The target is a 2Fe-2S iron-sulfur cluster-binding protein from Bacillaceae. The site is mostly a loop, in which a tyrosine and nearby nonpolar and acidic residues lead into a positively charged stretch.

Target sequence: MKKDASARKDSFPSAPIEKKKPQKRPMKSVRPDVKNQRIVLSQKGNKYYVQPEKGKVLLDAALKQSQDVDYKCRKGTCGKCAVTVESGKDWLMPPSEREQSRLKEQVNKGVRLACQAVTR

Starting minibinder, 94 residues: SIELPRLERAEDIDALMEALSDIEELIEEGPEGQREVVRHYSVRNLRRARRNVRRWFRRNYRRLSRFNRRRVRDLIRDLRKLIRILRRLRRIFN

Folding the sequences together gives this model.
């Protein structure tokens, strides 16, 4: 009888503790933010949440944290990594010359190149 | 003639994207950059790269995230565009 492995081991259905029933999808609720140290980005209608990592390129921090920001050249020339910073801009160094040259007026609207922006 | 990085693992996607961006930047520099592209890249090598990427994609499609599937599709499309551009540039400069 082999479809049973279920009775053999590590199978346990110990009820997790979750005394409370699961939340019903609290959309847009404030993130549980112990230190409020995160950068919120948007790109192509998606939102990304990145904890700043001092001195790290924003794109690298995002990808390390499984935030799949789109990009291509990583050199600030193609513009595919452009993101709008929805909050947390103070965690970023000022826009670089490459960002200002590529993005021009969009920098004033909070747009940055993820592959060029550096976290403080 | 320069050969493009081979795509053998998902980690190779970045290297290939960067290599294509390097070619695109040269093309955007104007005639001088376009001559450099004609000197250093061949239609044959670009076609080989596109075939290798397409074959790798077919073999690995089910293992790839949605993110990487899109990026590989973009590589295939961009290679096709570069092949057309290089064929035209070779007629202009050669």
């Amino acid at each position: 009888m082999k479809k049973d492995a279920s009775a053999r081991k590590d199978s346990f259905p110990s009820a997790p503790i979750e005394k409370k029933k699961p939340q019903k999808r609290p959309m847009k609720s404030v993130r549980p933010d112990v230190k409020n140290q995160r950068i919120v980005l948007s790109q192509k209608g998606n939102k990304y949440y990145v904890q700043p990592e001092k001195g790290k390129v924003l794109l690298d921090a995002a990808l390390k944290q499984s935030q799949d920001v789109d990009y291509k050249c990583r050199k600030g020339t193609c513009g595919k990594c452009a993101v709008t910073v929805e909050s947390g801009k103070d965690w970023l160094m000022p826009p670089s010359e490459r960002e200002q040259s590529r993005l021009k007026e969009q920098v004033n609207k909070g747009v940055r190149l993820a592959c060029q922006a550096v976290t403080r | 003639s320069i050969e493009l990085p081979r795509l053998e693992r998902a980690e190779d996607i970045d290297a290939l994207m960067e290599a294509l961006s390097d070619i695109e930047e040269l093309i955007e520099e104007g005639p001088e950059g376009q001559r450099e592209v004609v000197r250093h890249y061949s239609v044959r090598n670009l076609r080989r790269a596109r075939r290798n990427v397409r074959r790798w994609f077919r073999r690995n499609y089910r293992r790839l995230s949605r993110f990487n599937r899109r990026r590989v599709r973009d590589l295939i499309r961009d290679l096709r565009k570069l092949i057309r551009i290089l064929r035209r540039l070779r007629r202009i400069f050669n």

All structures and outcomes here are computed predictions, untested by experiment.

At the start, binder helix 1 follows the basic stretch: Asp14 meets target Tyr71 and Arg74, Met17 and Glu24 meet target Lys72, Ser21 rests on target Cys73, and Glu18, Asp22 and Glu25 gather around target Lys75. From helix 4, Phe67 and Arg71 lie against target Tyr71, while Arg70 and Asp78 pair with target Asp70 and Lys72, respectively. Every mutation is in the binder, and each trial is built on and compared with the current lead, the best design so far.

Q: What happens when Ser21, on helix 1, goes to Asn?

A: The design ranks far worse and has no reliable bound pose. Serine fits against target Cys73, where the longer amide may lack room.

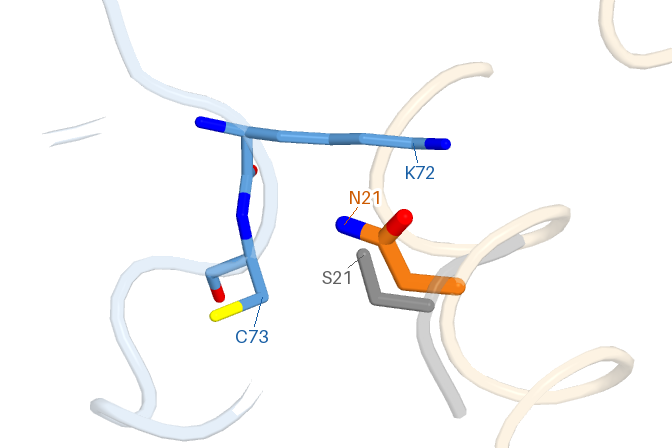
Ser21 to Asn near target Lys72 and Cys73, with the old side chain gray, the new one orange and target residues blue. Only one of the repeated predictions is pictured each time, with dashes for its possible hydrogen bonds; the discussion ignores those that don't recur across predictions.

Q: What about Met17 to Phe on helix 1, with Arg71 to Lys on helix 4?

A: This pair ranks better and becomes the current lead. Phe17 lies against target Lys72 as methionine did, perhaps offering a broader face to the lysine's hydrocarbon stem. Lys71 stays against target Tyr71 and hydrogen-bonds to its backbone, while binder Glu24 loses its salt bridge to target Lys72. Neither mutation can be credited alone.

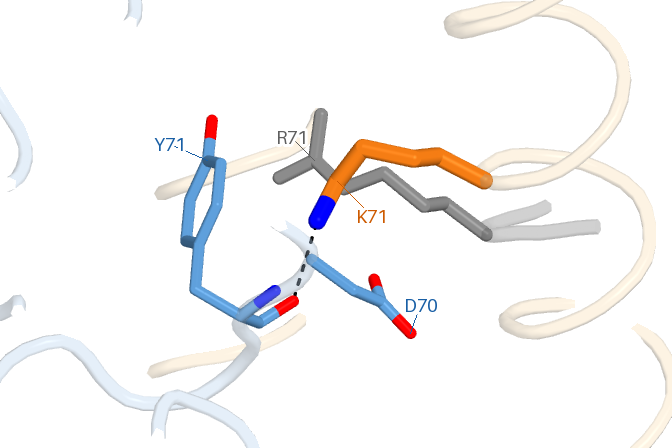
Arg71 to Lys beside target Asp70 and Tyr71.

Q: How does Ser21 to Ala fare?

A: It ranks worse. Alanine still touches target Cys73, so the contacts do not explain the drop, though the hydroxyl may suit these polar surroundings.

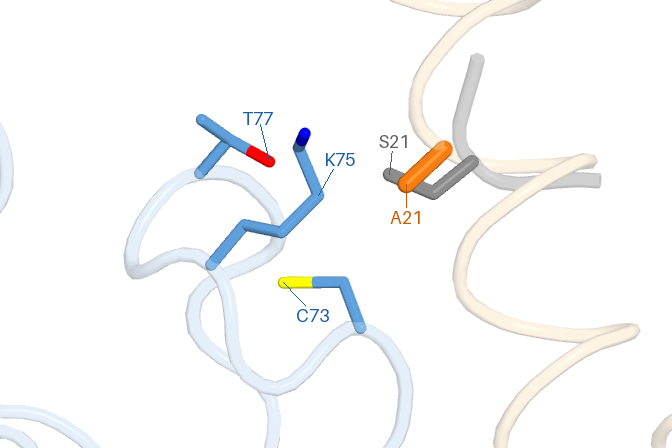
Ser21 to Ala with target Cys73, Lys75 and Thr77.

Q: What comes of combining Asp14 to His, Ser21 to Thr, Asp22 to Glu and Phe67 to Met?

A: Binding is predicted to weaken greatly, and no convincing complex emerges. Histidine lacks the negative charge that paired with target Arg74, and methionine lacks the ring that covered target Leu63, Asp68, Val69 and Tyr71. The added bulk near target Cys73 and Lys75 could also contribute.

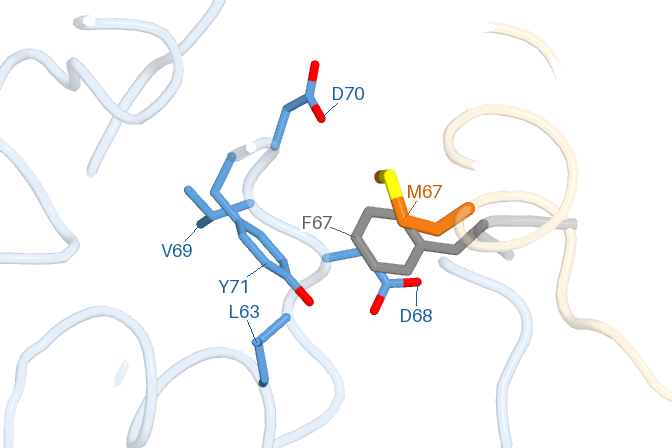
Phe67 to Met, laid onto the earlier pose, with target Leu63, Asp68, Val69 and Tyr71.

Q: And Arg9 to Gly, Phe67 to His, Lys71 to Arg and Arg77 to Asp?

A: The variant ranks far worse. His67 touches target Asp68 and hydrogen-bonds to its backbone, but gives up phenylalanine's contacts with target Leu63, Val69 and Tyr71. Arg71 rests on target Tyr71 without a hydrogen bond, and binder positions 9 and 77 have no lasting contact before or after. Lost nonpolar packing is a plausible cause, though it is not isolated.

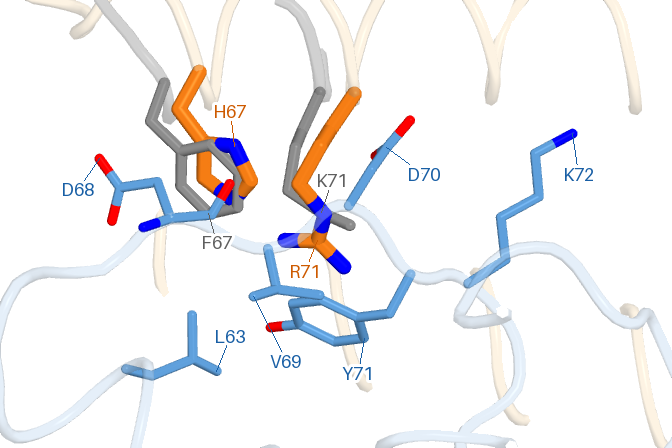
Phe67 to His and Lys71 to Arg facing target Leu63 and Asp68 through Lys72.

Q: What does Phe17 to Leu do?

A: It is predicted to weaken binding sharply, leaving the binder's placement uncertain. Both side chains are hydrophobic, so the fit against target Lys72 probably depends on shape or reach, which a short, branched leucine may not supply.

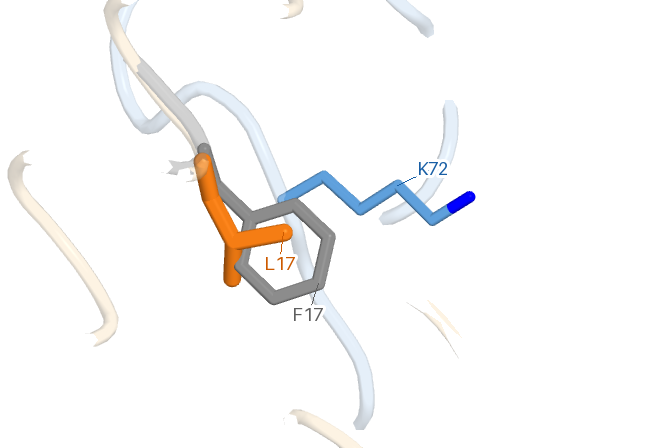
Phe17 to Leu, laid onto the earlier pose, beside target Lys72.

Q: What if Phe17 to Met comes with Asp78 to Asn?

A: The result ranks far worse, with no dependable pose. Both positions met target Lys72, and neutral asparagine cannot keep the salt bridge. Since methionine served in the starting design, suspicion leans toward the lost charge, without proof.

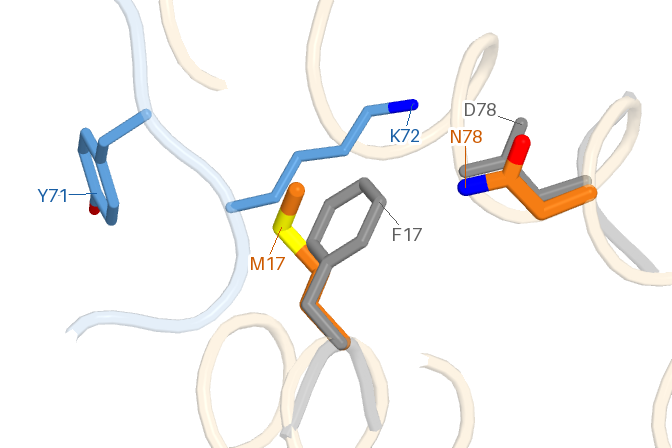
Phe17 to Met and Asp78 to Asn, overlaid on the earlier pose, with target Tyr71 and Lys72.

Q: How does the design respond to Gly33 to Ala, in helix 2?

A: It ranks worse. Neither residue keeps any contact with the target, so the interface offers no direct explanation.

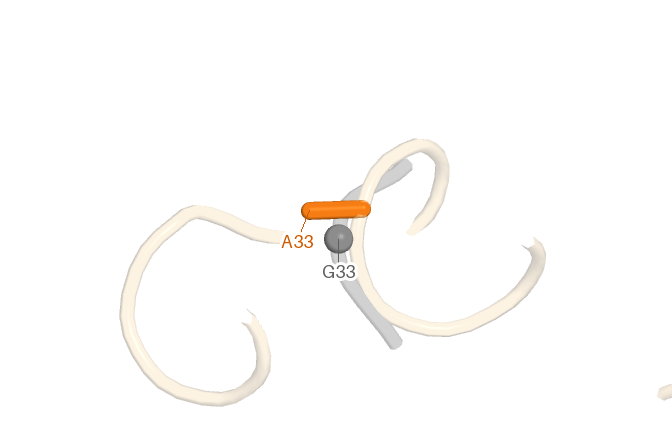
Gly33 to Ala, with no target residue near enough to draw.

Q: Where do Ser21 to Ala, Glu29 to Lys, Lys71 to Arg and Arg77 to Asp take us?

A: Together they are predicted to strengthen binding, and all four pass into the current lead. Ala21 only grazes target Cys73 and Thr77, Arg71 keeps packing and hydrogen bonding at target Tyr71, and binder Glu25 loses its hydrogen bond to target Thr77. Binder positions 29 and 77 make no persistent contact. These changes leave the gain unexplained, and since Ala21 alone ranked worse, context seems to matter. Arg71 and Asp77 also appeared in the His67 trial, which points further toward His67, or possibly Gly9, as the cause of that loss.

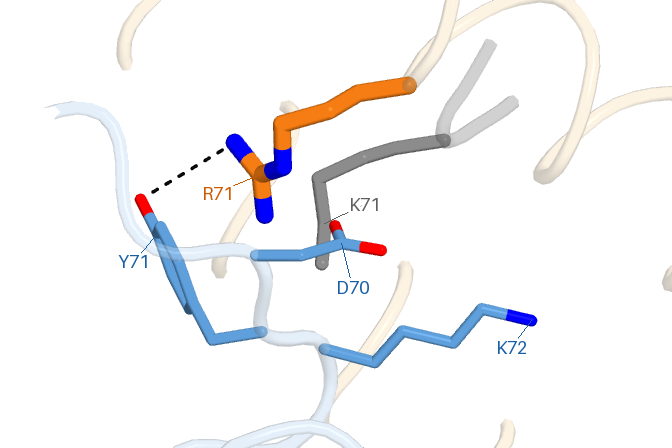
Lys71 to Arg near target Asp70, Tyr71 and Lys72.

Q: What follows from Asp14 to Ala, Glu18 to Gln, Ala21 to Phe and Ser65 to Asn?

A: This set ranks far worse and cannot be placed with confidence. Ala14 has nothing with which to bond to target Tyr71 or Arg74, Gln18 removes a charge beside target Lys75, and Phe21 may crowd target Cys73. Binder Ser65, in a loop, had no regular contact to lose.

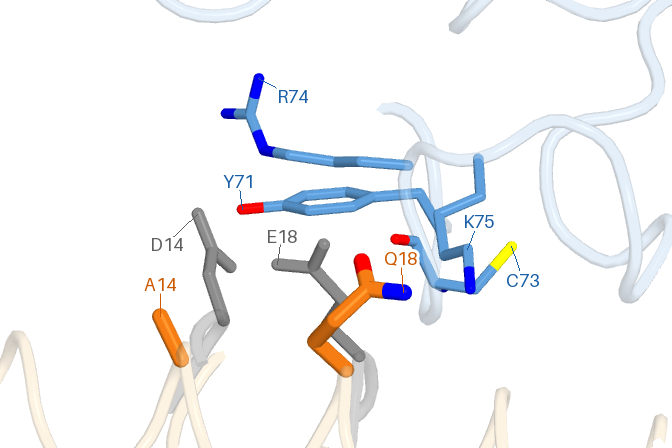
Asp14 to Ala and Glu18 to Gln, overlaid on the earlier pose, with target Tyr71, Arg74 and Lys75.

Q: What about Glu18 to Leu, Asp22 to Tyr, Ser65 to Lys and Arg70 to Lys?

A: Predicted binding weakens greatly, and no clear pose remains. Two acids beside target Lys75 give way to uncharged, greasier side chains, probably a poor match for its amine. Lys70 keeps the charge that paired with target Asp70, but has less reach than arginine.

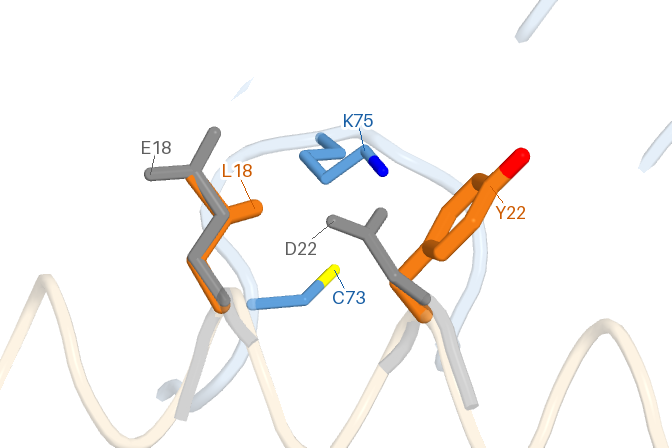
Glu18 to Leu and Asp22 to Tyr, laid onto the earlier pose, with target Cys73 and Lys75.

Q: How do Asp14 to Ile and Glu18 to Phe compare with the current lead?

A: They rank far worse, without a trustworthy pose. The old acids lay against target Tyr71, Arg74 and Lys75. Hydrophobic replacements might screen those polar groups from water while offering no salt bridge in return.

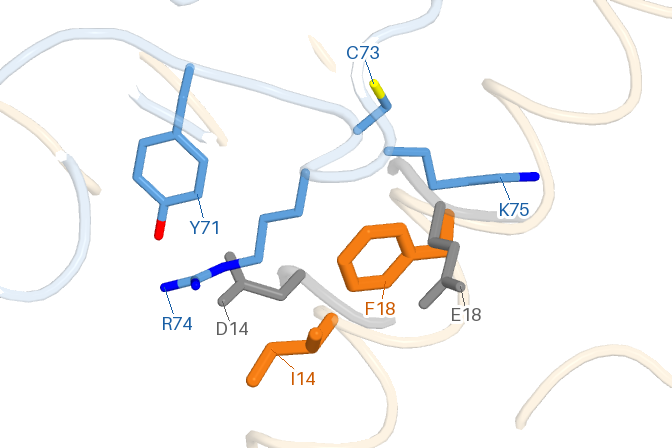
Asp14 to Ile and Glu18 to Phe, set on the earlier pose, with target Tyr71, Arg74 and Lys75.

Q: What results from Phe17 to Trp, Phe67 to Met, Arg71 to Phe and Asp78 to Gln?

A: The design ranks far worse, and its docking is unresolved. Target Lys72 faces a bulkier ring and loses its acidic partner. Around target Tyr71, the ring at binder position 67 and the side-chain hydrogen-bond donor at 71 both disappear. Any of these could be responsible.

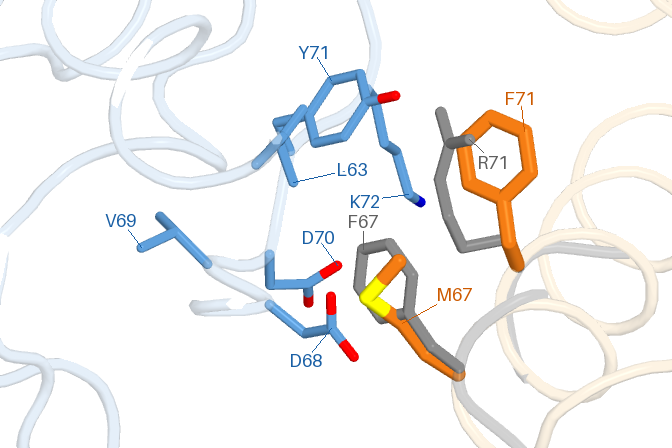
Phe67 to Met and Arg71 to Phe, set on the earlier pose, with target Leu63 and Asp68 through Lys72.

Q: And Phe17 to Glu, Glu18 to Asp, Asp22 to Glu and Asp78 to Phe?

A: A large weakening of binding is predicted, with no credible pose. The ring and the acid beside target Lys72 trade places, while the acids near target Lys75 swap lengths. Net charge is unchanged, which suggests that the placement of each group matters.

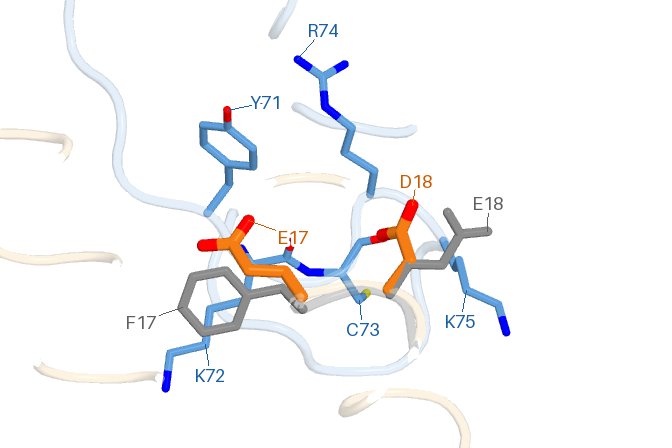
Phe17 to Glu and Glu18 to Asp, overlaid on the earlier pose, with target Tyr71 through Lys75.

Q: What is the effect of Asp14 to Trp with Phe17 to Gln?

A: The pair ranks far worse, and the complex is poorly defined. Tryptophan puts a large neutral ring where a small acid paired with target Arg74, and glutamine offers target Lys72 less nonpolar surface. Their effects cannot be separated here.

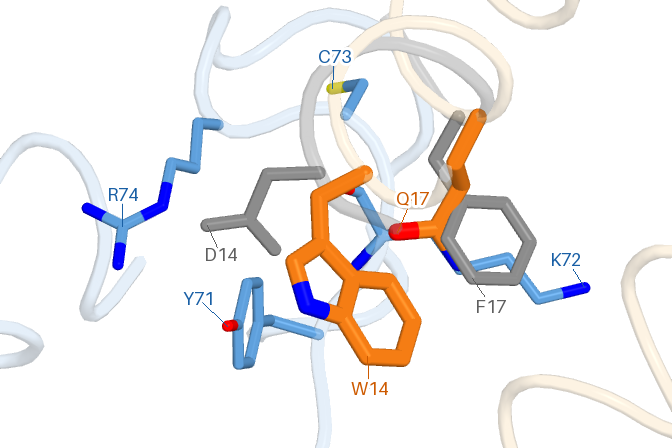
Asp14 to Trp and Phe17 to Gln, laid onto the earlier pose, with target Tyr71 through Arg74.

Q: How do Phe17 to Leu, Glu18 to Ser, Glu25 to Asp and Asp74 to Glu fare?

A: They rank far worse and yield no reliable pose. Binder Glu18 lay against target Lys75, while Glu25 only brushed target Lys75 and Thr77, and Asp74 target Lys72. Leu17 alone was very costly in an earlier lead and may suffice here, so we learn little about its companions.

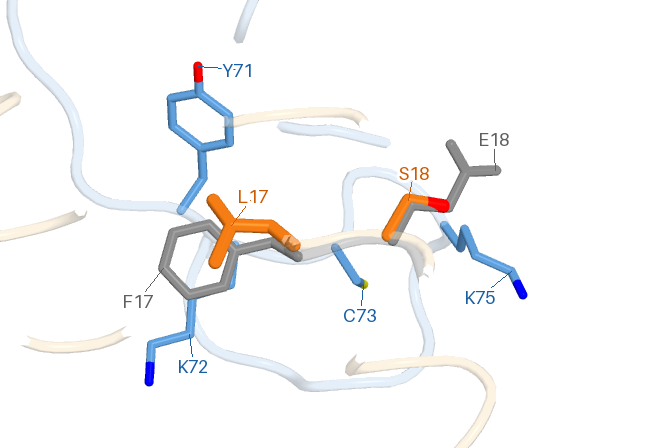
Phe17 to Leu and Glu18 to Ser, set on the earlier pose, with target Lys72, Cys73 and Lys75.

Q: What happens with Asp14 to Thr, Phe17 to His, Phe67 to Tyr and Asp78 to Asn?

A: Binding is expected to weaken markedly, and the binder finds no settled position. The acids that paired with target Arg74 and Lys72 become neutral, and both packing rings become more polar. Roughly similar shapes seem insufficient when the chemistry changes this widely.

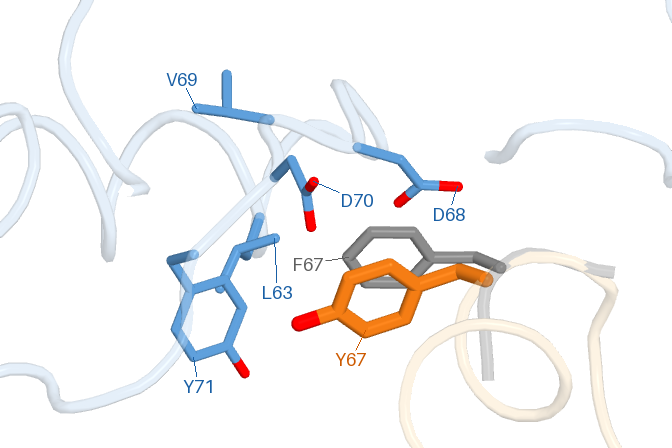
Phe67 to Tyr, overlaid on the earlier pose, with target Leu63, Asp68, Val69 and Tyr71.

Q: What does Asp22 to Lys, on helix 1, do?

A: It ranks far worse. The salt bridge to target Lys75 disappears, Lys22 finds no stable partner, and the binder shifts on the target. Replacing attraction with like-charge repulsion is the likely reason.

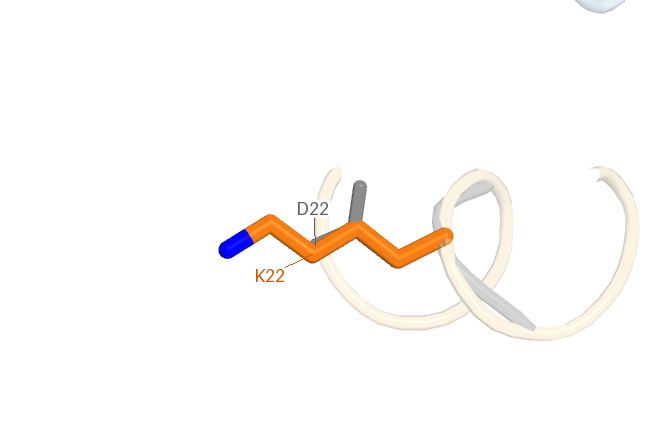
Asp22 to Lys, with the old binder laid onto the new pose and no target residue near enough to draw.

Q: What does Glu18 to Ser, on the same helix, do?

A: It is predicted to strengthen binding and gives the new current lead. Glutamate lay against target Lys75 without forming a salt bridge, whereas serine makes hydrogen bonds to that residue, including through backbone. A small polar side chain may let the target loop settle into a better bonding geometry.

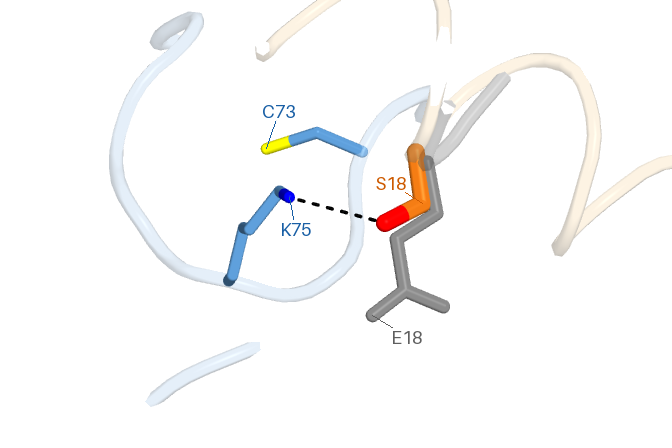
Glu18 to Ser beside target Cys73 and Lys75.

This design is the best overall and ranks far better than the start, with a confidently predicted interface. It carries Met17 to Phe, Glu18 to Ser, Ser21 to Ala, Glu29 to Lys and Arg77 to Asp, while position 71 has returned to arginine.

Final sequence: SIELPRLERAEDIDALFSALADIEELIEKGPEGQREVVRHYSVRNLRRARRNVRRWFRRNYRRLSRFNRRRVRDLIDDLRKLIRILRRLRRIFN

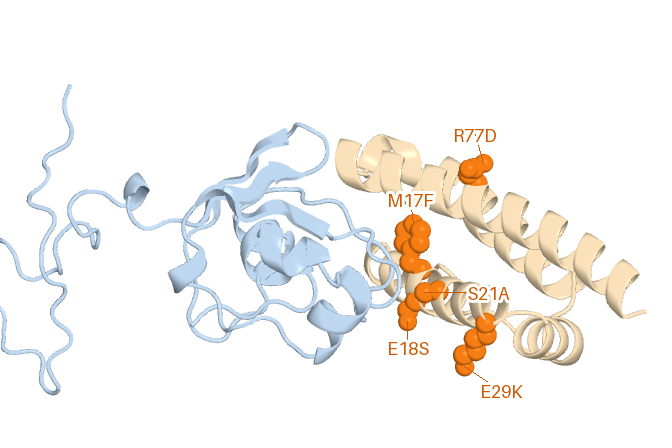
The whole final complex, with the target pale blue, the binder pale orange and side chains that differ from the start as orange spheres.

The predictions favor a binder that meets the target's basic loop with precisely placed acids: Asp14 for target Arg74 and Tyr71, Asp22 for target Lys75, and Asp78 for target Lys72. Of these, only position 22 is tested alone. They also favor phenylalanine at binder position 17, against target Lys72, and at 67, over target Leu63, Val69 and Tyr71. Position 18 does best with a small hydrogen-bonding serine, and 21 with serine or alanine. On helix 4, Arg70 answers target Asp70, and either arginine or lysine at 71 can pack and hydrogen-bond with target Tyr71.

The clearest things to avoid in the binder are leucine at 17, asparagine at 21 and a positive charge at 22. With less certainty, because the mutations come in groups, the predictions also disfavor removing the acids at 14 and 78, replacing Phe67, or putting large hydrophobic side chains at 18 and 21.